# Fitting an antibody to ribosomal protein uL24

The surface this antibody covers on uL24, an archaeal protein of the large ribosomal subunit, spans a lysine-rich helix, the edge of a sheet, and a C-terminal loop and helix where leucines sit among charged residues.

Target: MVTSSQPRKQRKYRYNAPLHIKSKFMTANLSEDLKKKYSKRSARVIVGDVVKIMRGDHAGTEGKVREVDVKREHVTVEGVSVAKADGKEEARPIHPSNLMITKLNLEDEKRVASLERK

Starting antibody Fv: VH: QVQLVQSGAEVKKPGSSVKVSCKASGYTSTRDLINWVRQAPGQGLEWMGWINMRKGYTYYNPKFKGRVTITADKSTSTAYMELSSLRSEDTAVYYCARETILRGLKYWGQGTTVTVSS VL: DIVMTQSPDSLAVSLGERATINCRSSQSDDDFFSSWLLEWYQQKPGQPPKLLIYKASKRESGVPDRFSGSGSGTDFTLTISSLQAEDVAVYYCFHNDISTATFGGGTKVEIK

The predicted pose of the binder on its target:
């Protein structure tokens, strides 16, 4: 399969996109059980979701989403941090493509509406 | 409004099978789950399993694994529950119930009495 | 697997008095998550169950204000603030999880 021939244009498009387009990039796969229950393969990650990290140094770690940064396309996950040079812990930003949602925050009415959409 | 209409009462012999139908009508969403719940005379409610009407995925209460099969016909908006190898303790009222996201089992069928006697 | 334990098994309450029904889930998961999955149902003789409360505390439409749900974590309560004759029924809690949905054993409420 031939991918886009212009990676620089792809990065610029995503960076400059309106917020509703940027929020589309904040999606993560649902667990198999969630896919079966909700007939969806993925959902936009929101604060309070429980996620499993699928790749990288923290692969296998599960925790709650604490912050979502749509502009930088990163989230932070409870219990996932790195030590800084001064000894302080800093939350490690993680791209949603490296996450799988295992429990959905259902308190958010926008989340519910999204799950009901085709 | 949403209605769930179940098939009529059945009298069965031990060792046979029963198949109960549940037809959904009214306001409709293919995203909802159809749950099956039974209640033996004088006893509490017992969850049997659900089917995702859109994709046909199922989950079963392990107590019934191997004896219960839940299926769906999307073209008629009908779910089916088949219980095999019937025993006298399977005498119960069998309910279907529609689960909506965030709202629980709001819509219930009228119940189907299945009597297992020799 | 989650076990839902209701108490008491039966309850006799004078008309107009408060009825309190407890539901406890076995140790399993996050307190926050359990509240979203906790539901209460009413069943009158010869009728299907009726949803009263979802998300532990949200009253379904058409349910009288005297019914309220509370609790979090593993301990949940259904309260009928002023019992009416039509409230004579069996009440069930339900943990509505994807793969382990489970009813409590039920609590029969009667007029004293």
């Amino acid at each position: 399969m031939v991918t886009s021939s212009q990676p620089r244009k792809q990065r610029k498009y995503r960076y400059n996109a309106p917020l509703h387009i940027k929020s589309k990039f904040m999606t993560a796969n649902l667990s198999e059980d969630l896919k079966k229950k909700y007939s969806k393969r993925s959902a936009r990650v929101i604060v309070g979701d429980v996620v499993k990290i699928m790749r990288g140094d923290h692969a296998g770690t599960e925790g709650k989403v604490r912050e979502v940064d749509v502009k930088r396309e990163h989230v932070t996950v409870e219990g996932v941090s790195v030590a800084k040079a001064d000894g302080k812990e800093e939350a490690r930003p993680i791209h949603p493509s490296n996450l799988m949602i295992t429990k959905l925050n259902l308190e958010d009415e926008k989340r519910v509406a999204s799950l009901e959409r085709k | 409004q949403v209605q769930l209409v179940q098939s009529g009462a059945e009298v069965k012999k031990p060792g046979s099978s029963v198949k109960v139908s549940c037809k959904a009508s009214g306001y409709t969403s293919t995203r909802d789950l159809i749950n099956w719940v039974r209640q033996a005379p004088g006893q509490g409610l017992e969850w049997m399993g659900w089917i995702n009407m859109r994709k046909g995925y199922t989950y079963y209460n392990p107590k019934f694994k191997g004896r219960v099969t839940i299926t769906a016909d999307k073209s008629t908006s009908t779910a089916y529950m088949e219980l095999s190898s019937l025993r006298s303790e399977d005498t119960a009222v069998y309910y279907c119930a529609r689960e909506t996201i965030l709202r629980g089992l709001k819509y219930w069928g009228q119940g189907t009495t299945v009597t297992v006697s020799s | 697997d989650i076990v839902m334990t209701q108490s008491p098994d039966s309850l006799a309450v004078s008309l107009g008095e408060r009825a309190t029904i407890n539901c406890r889930s076995s140790q399993s998961d996050d307190d926050f998550f359990s509240s979203w999955l906790l539901e209460w149902y009413q069943q009158k003789p010869g009728q299907p169950p009726k949803l009263l409360i979802y998300k532990a505390s949200k009253r379904e439409s058409g349910v009288p204000d005297r019914f309220s749900g509370s609790g979090s974590g593993t301990d949940f309560t259904l309260t009928i603030s002023s019992l009416q004759a039509e409230d004579v029924a069996v009440y069930y809690c339900f943990h509505n999880d994807i793969s382990t949905a489970t009813f409590g054993g039920g609590t029969k409420v009667e007029i004293k």

Antibody residues carry H: for the heavy chain or L: for the light chain, and target residues have no prefix. Numbering is sequential along each chain. Each mutant is compared with the parent sequence, the best design up to that point. All structures and outcomes here are computed predictions, not measurements.

## H:R31Q and L:D29Y

Problem: What happens when CDR-H1 and CDR-L1 each lose a charge?

Solution: Predicted binding is unchanged, so the parent sequence stays. H:R31 hydrogen-bonds to the backbone of Y38, L115 and R117, whereas glutamine only rests against E116. The tyrosine gives up L:D29's salt bridge to K103. Relief of repulsion between H:R31 and K40, or a new contact from H:I101 to E116, may offset these losses.

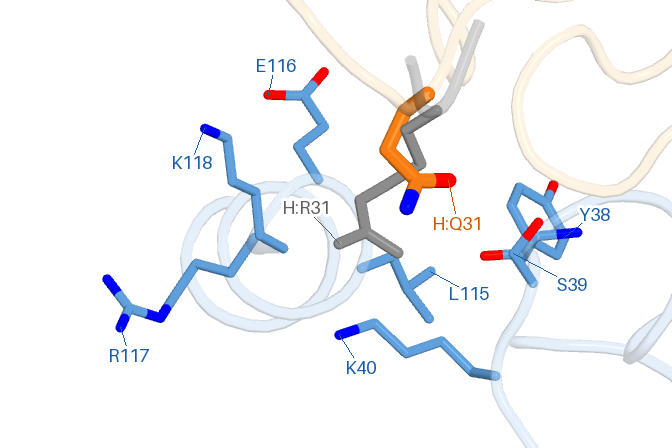
H:R31Q near target Y38, K40, L115, E116 and R117, with the old side chain gray, the new one orange and target residues blue. The close-ups each come from a single predicted structure, whose polar contacts are dashed; the text goes by what most predictions agree on, which may be fewer bonds.

## L:W36Q

Problem: How does glutamine compare with tryptophan at this framework position?

Solution: The mutation is predicted to be beneficial and joins the parent sequence. Tryptophan lies across N105, L106 and E107. Glutamine still touches L106 and adds hydrogen bonds to the backbone of L104 and L106, while L:F32 picks up E107. An amide can both donate and accept hydrogen bonds, which probably suits this loop's exposed backbone.

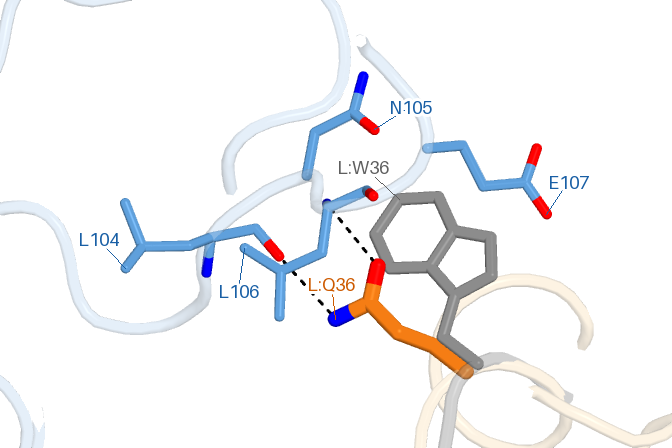
L:W36Q beside target L104, N105, L106 and E107.

## H:R31S and L:D29E

Problem: What about a short serine in CDR-H1 and a longer acid in CDR-L1?

Solution: The pair is predicted to be neutral and is not kept. Serine loses the arginine's backbone hydrogen bonds to E116 and R117, and glutamate fails to hold the K103 salt bridge. Both original residues appear dispensable.

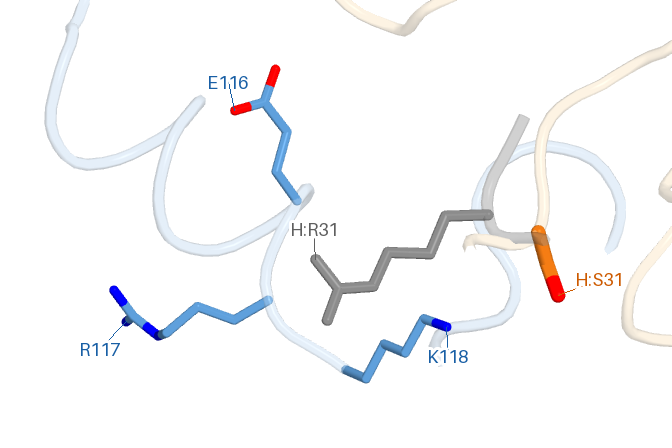
H:R31S with target E116, R117 and K118.

## H:D32N and L:F32D

Problem: Does it matter if the heavy chain loses an acid and the light chain gains one?

Solution: Predicted binding is unchanged, and neither mutation is adopted. Neither residue at H:32 makes a lasting target contact. L:F32 packs against N105 and E107, while aspartate pairs with K64 instead, apparently an even trade.

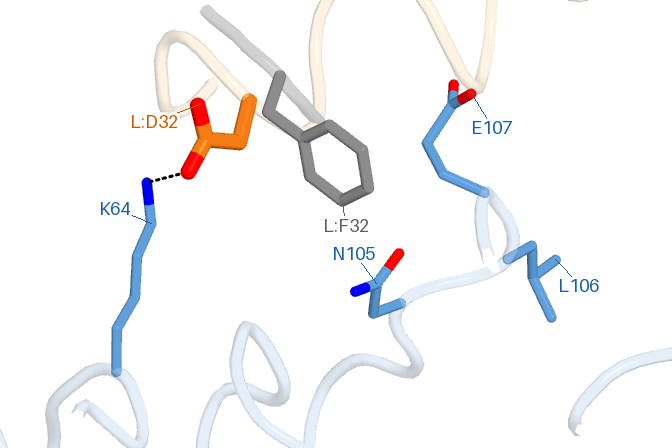
L:F32D among target K64, N105, L106 and E107.

## H:Y57D

Problem: What does an acid do in place of this CDR-H2 aromatic?

Solution: The effect is predicted to be neutral, leaving the parent sequence as it is. Both side chains lie against K36, and H:R54 gains contact with S39. The aspartate forms no salt bridge, which may be why opposite charges bring no benefit.

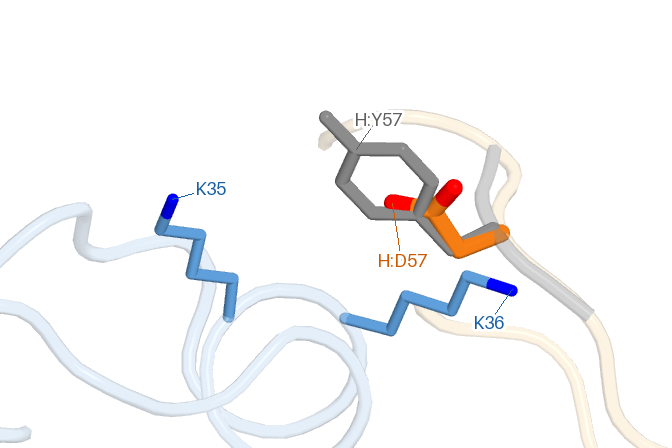
H:Y57D next to target K35 and K36.

## L:Q36P and L:K55R

Problem: How does a framework proline fare alongside an arginine in CDR-L2?

Solution: Predicted binding is unchanged, so both are set aside. Proline loses the glutamine's backbone hydrogen bonds and only grazes E107. Arginine exchanges the lysine's hydrogen bond to the L106 backbone for a salt bridge to E109 and contact with V112. Elsewhere, H:R103 pairs with E116, while salt bridges to K64 and K103 disappear. The gains and losses seem to cancel.

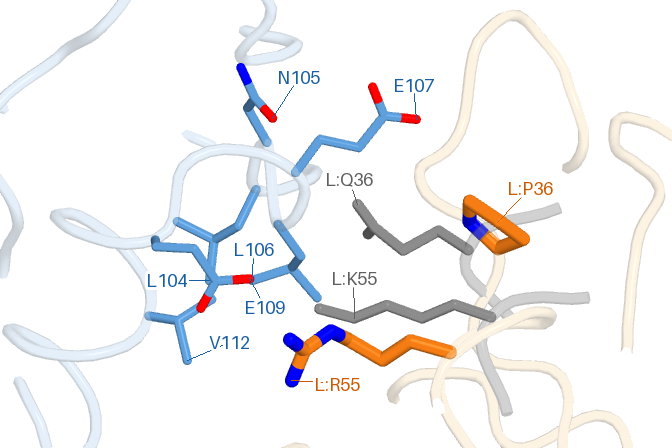
L:Q36P and L:K55R with target L104, L106, E107, E109 and V112.

## H:R54K and H:Y57D

Problem: Does the CDR-H2 aspartate behave differently with lysine replacing a nearby arginine?

Solution: This combination is predicted to be neutral and is not carried forward. Lysine, like arginine, only brushes S39, and aspartate again rests on K36. The charge at H:54 and both local contacts are preserved, consistent with the outcome.

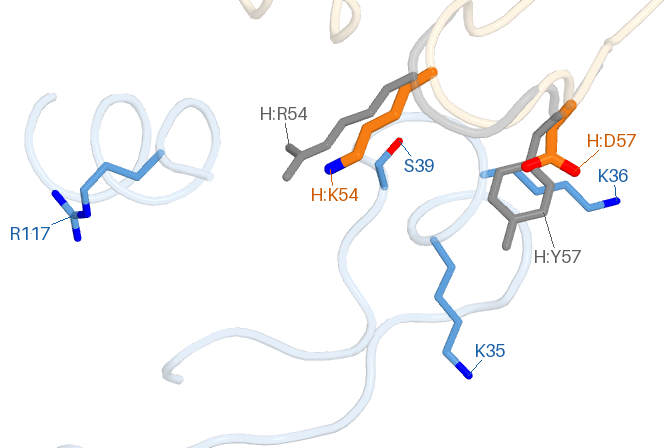
H:R54K and H:Y57D near target K35, K36, S39 and R117.

## H:R54E and L:I98V

Problem: What follows from reversing a CDR-H2 charge and trimming a carbon from CDR-L3?

Solution: Predicted binding is improved, and this mutant becomes the parent sequence. The contacts do not explain why: glutamate still only skims S39, and valine meets D33, L34 and K37 just as isoleucine does. Negative charge may suit the lysine-rich surroundings, but neither mutation is tested alone.

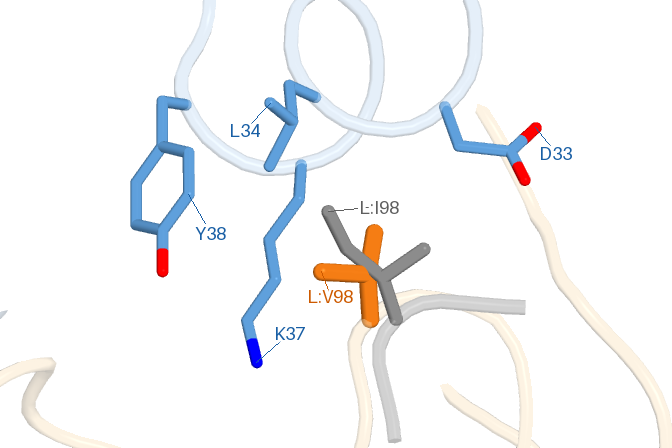
L:I98V against target D33, L34, K37 and Y38.

## H:L33N and H:L102A

Problem: What if two leucines, in CDR-H1 and CDR-H3, become asparagine and alanine?

Solution: Together they are predicted to be beneficial, and both enter the parent sequence. H:L33 only packs against K37, whereas asparagine hydrogen-bonds to its backbone. Alanine touches both L106 and V112, where leucine reaches just V112. H:R31 gains a hydrogen bond to S39, though a few contacts with K36 and L34 fade. A smaller side chain and a new polar anchor may let the loops seat better, but their contributions cannot be separated.

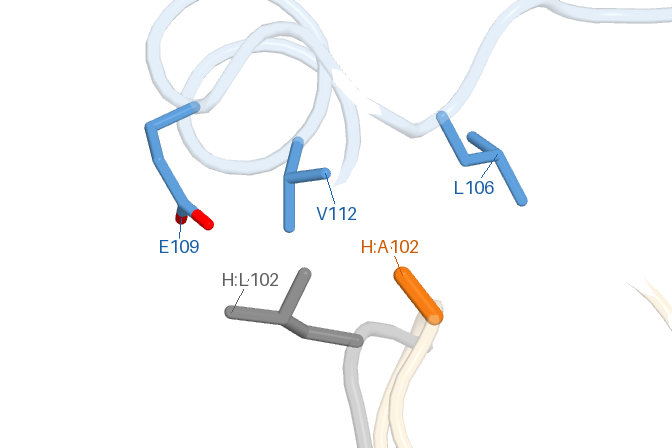
H:L102A facing target L106, E109 and V112.

## H:K55N and L:S99T

Problem: How do an amide in CDR-H2 and an extra methyl group in CDR-L3 fare?

Solution: Predicted binding is unchanged, and the parent sequence stands. Lysine leans on S39, while asparagine hydrogen-bonds to S39 and the K36 backbone. Threonine touches D33 more fully than serine does. However, the bonds from H:R31 to S39 and from H:N33 to K37 are lost, perhaps erasing any gain.

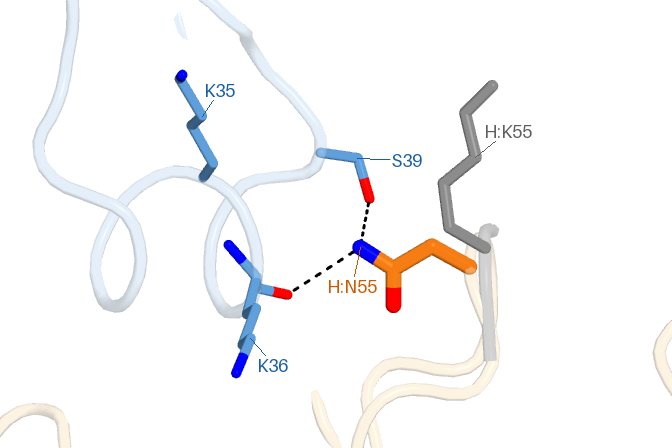
H:K55N beside target K35, K36 and S39.

## H:A102T and L:V98Y

Problem: What happens with a larger side chain in each CDR3?

Solution: The pair is predicted to be strongly deleterious and is dropped. Threonine keeps alanine's contacts with L106 and V112. Tyrosine abandons valine's partners, D33 and K37, reaching L34, Y38, K103 and the L104 backbone instead. H:R31 and H:K55 also lose contacts around S39. The bulky ring may disturb the fit despite touching more residues, although the threonine could share responsibility.

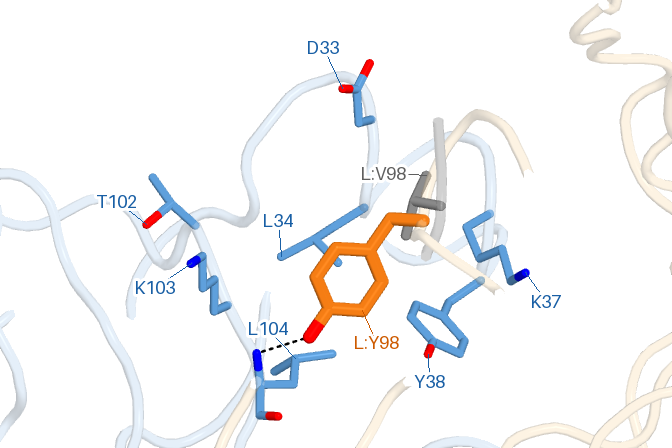
L:V98Y among target D33, L34, K37, Y38, K103 and L104.

## H:N33D and H:E99D

Problem: What do aspartates do at these CDR-H1 and CDR-H3 positions?

Solution: Predicted binding is reduced, so the parent sequence is retained. Both aspartates form salt bridges with K37, which H:E99 already does. In exchange, the H:N33 bond to the K37 backbone disappears, and H:R31 loses its hold on S39 and K40. A second acid on one lysine may add too little, or the shorter acid at H:99 may pull the partners out of position.

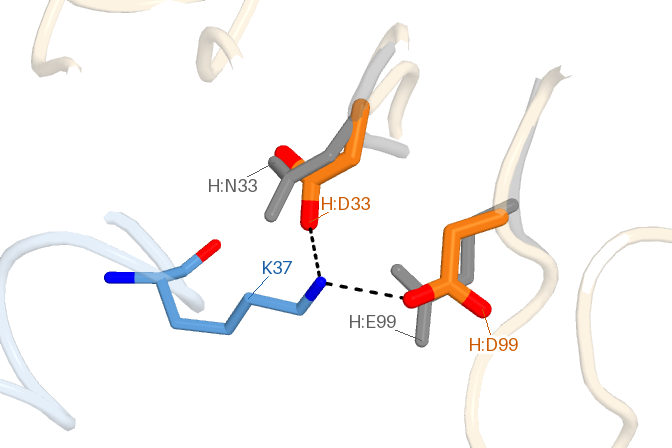
H:N33D and H:E99D around target K37.

## H:K55N

Problem: What does this CDR-H2 asparagine do by itself?

Solution: It is predicted to be neutral and is left out. Hydrogen bonds to S39 and the K36 backbone again replace the lysine's simple contact, and H:R31 again loses its bonds to S39. The two antibody residues may compete for the same serine.

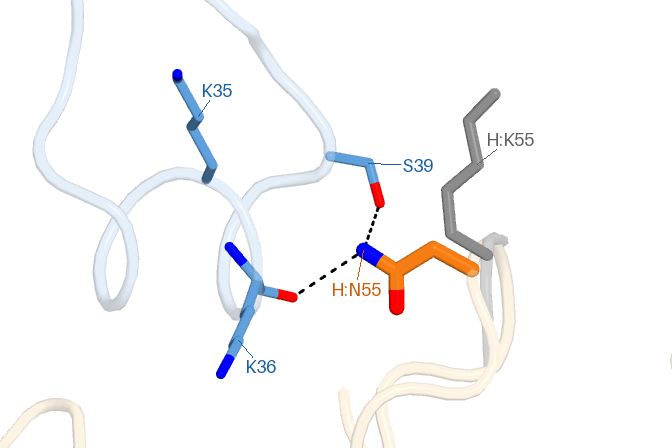
H:K55N with target K35, K36 and S39.

## H:Y57N and L:S99D

Problem: How does an amide in CDR-H2 combine with an acid in CDR-L3?

Solution: This mutant is predicted to be deleterious and is discarded. Asparagine keeps the tyrosine's contact with K36 and adds a backbone hydrogen bond. Aspartate places a negative charge beside D33, which serine hardly touches. The H:R31 bond to S39 and the H:N33 bond to K37 are lost, but that also happens in a neutral mutant. Repulsion from D33 is therefore a likely cause, though it is not isolated.

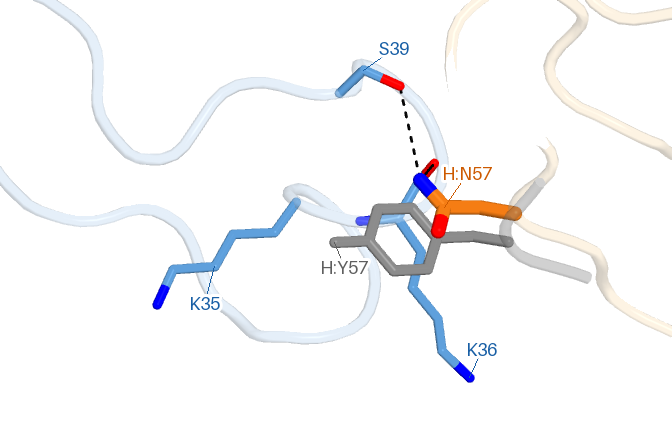
H:Y57N near target K35, K36 and S39.

## L:S99T

Problem: What does threonine alone do at this CDR-L3 position?

Solution: Predicted binding is unchanged, and serine stays. Threonine turns a glancing contact with D33 into a steadier one, apparently too small a difference to matter.

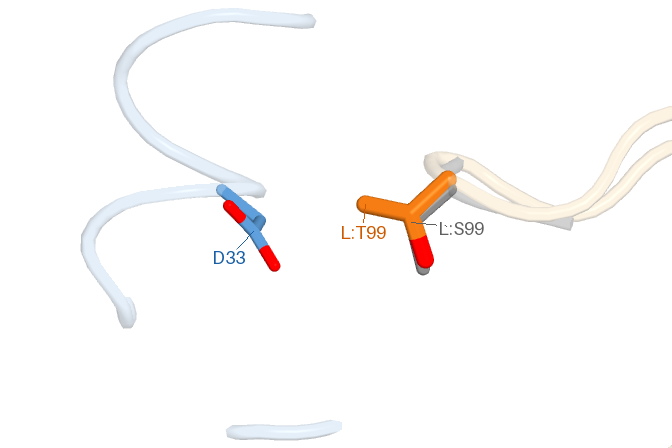
L:S99T next to target D33.

## What uL24 wants from a binder

The best design carries H:L33N, H:R54E, H:L102A, L:W36Q and L:I98V. Its predicted binding is greatly improved over the start, and its interface is modelled with confidence.

Final sequence: VH: QVQLVQSGAEVKKPGSSVKVSCKASGYTSTRDNINWVRQAPGQGLEWMGWINMEKGYTYYNPKFKGRVTITADKSTSTAYMELSSLRSEDTAVYYCARETIARGLKYWGQGTTVTVSS VL: DIVMTQSPDSLAVSLGERATINCRSSQSDDDFFSSQLLEWYQQKPGQPPKLLIYKASKRESGVPDRFSGSGSGTDFTLTISSLQAEDVAVYYCFHNDVSTATFGGGTKVEIK

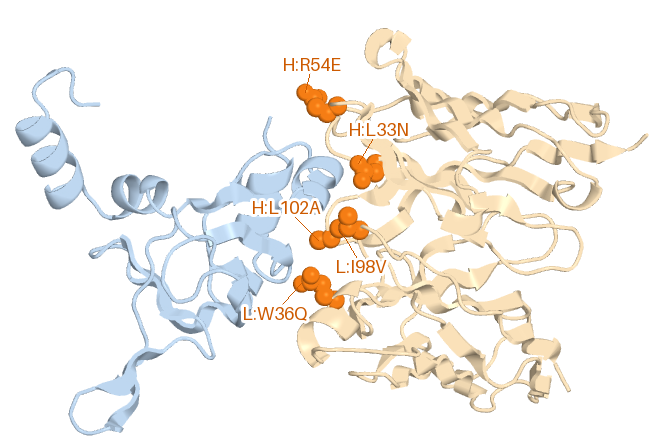
The final complex, with the target pale blue, the antibody pale orange and side chains that differ from the start as orange spheres.

The predictions favor amides that reach the target's backbone. L:Q36 bonds to L104 and L106 and is the only improvement traced to a single mutation. H:N33 and H:N52 do the same at K37, whose side chain pairs with H:E99 and is flanked by H:W50 and L:V98.

On the C-terminal side, the favored design covers L106, V112 and L115 with the aliphatic H:A102 and H:I101. Salt bridges line the edges: L:D30 with K64, L:K55 and L:K58 with E107, and H:R103 with E109. Valine at L:98 and glutamate at H:54 are favored as a pair. H:31, H:55, H:57 and L:29 tolerate substitution, even though H:R31 touches many residues.

Judging from paired mutations, the predictions argue against enlarging L:98 and H:102 together, crowding K37 with two aspartates, and placing an acid beside D33. Extra hydrogen bonds or salt bridges offer little predicted benefit when they displace existing ones.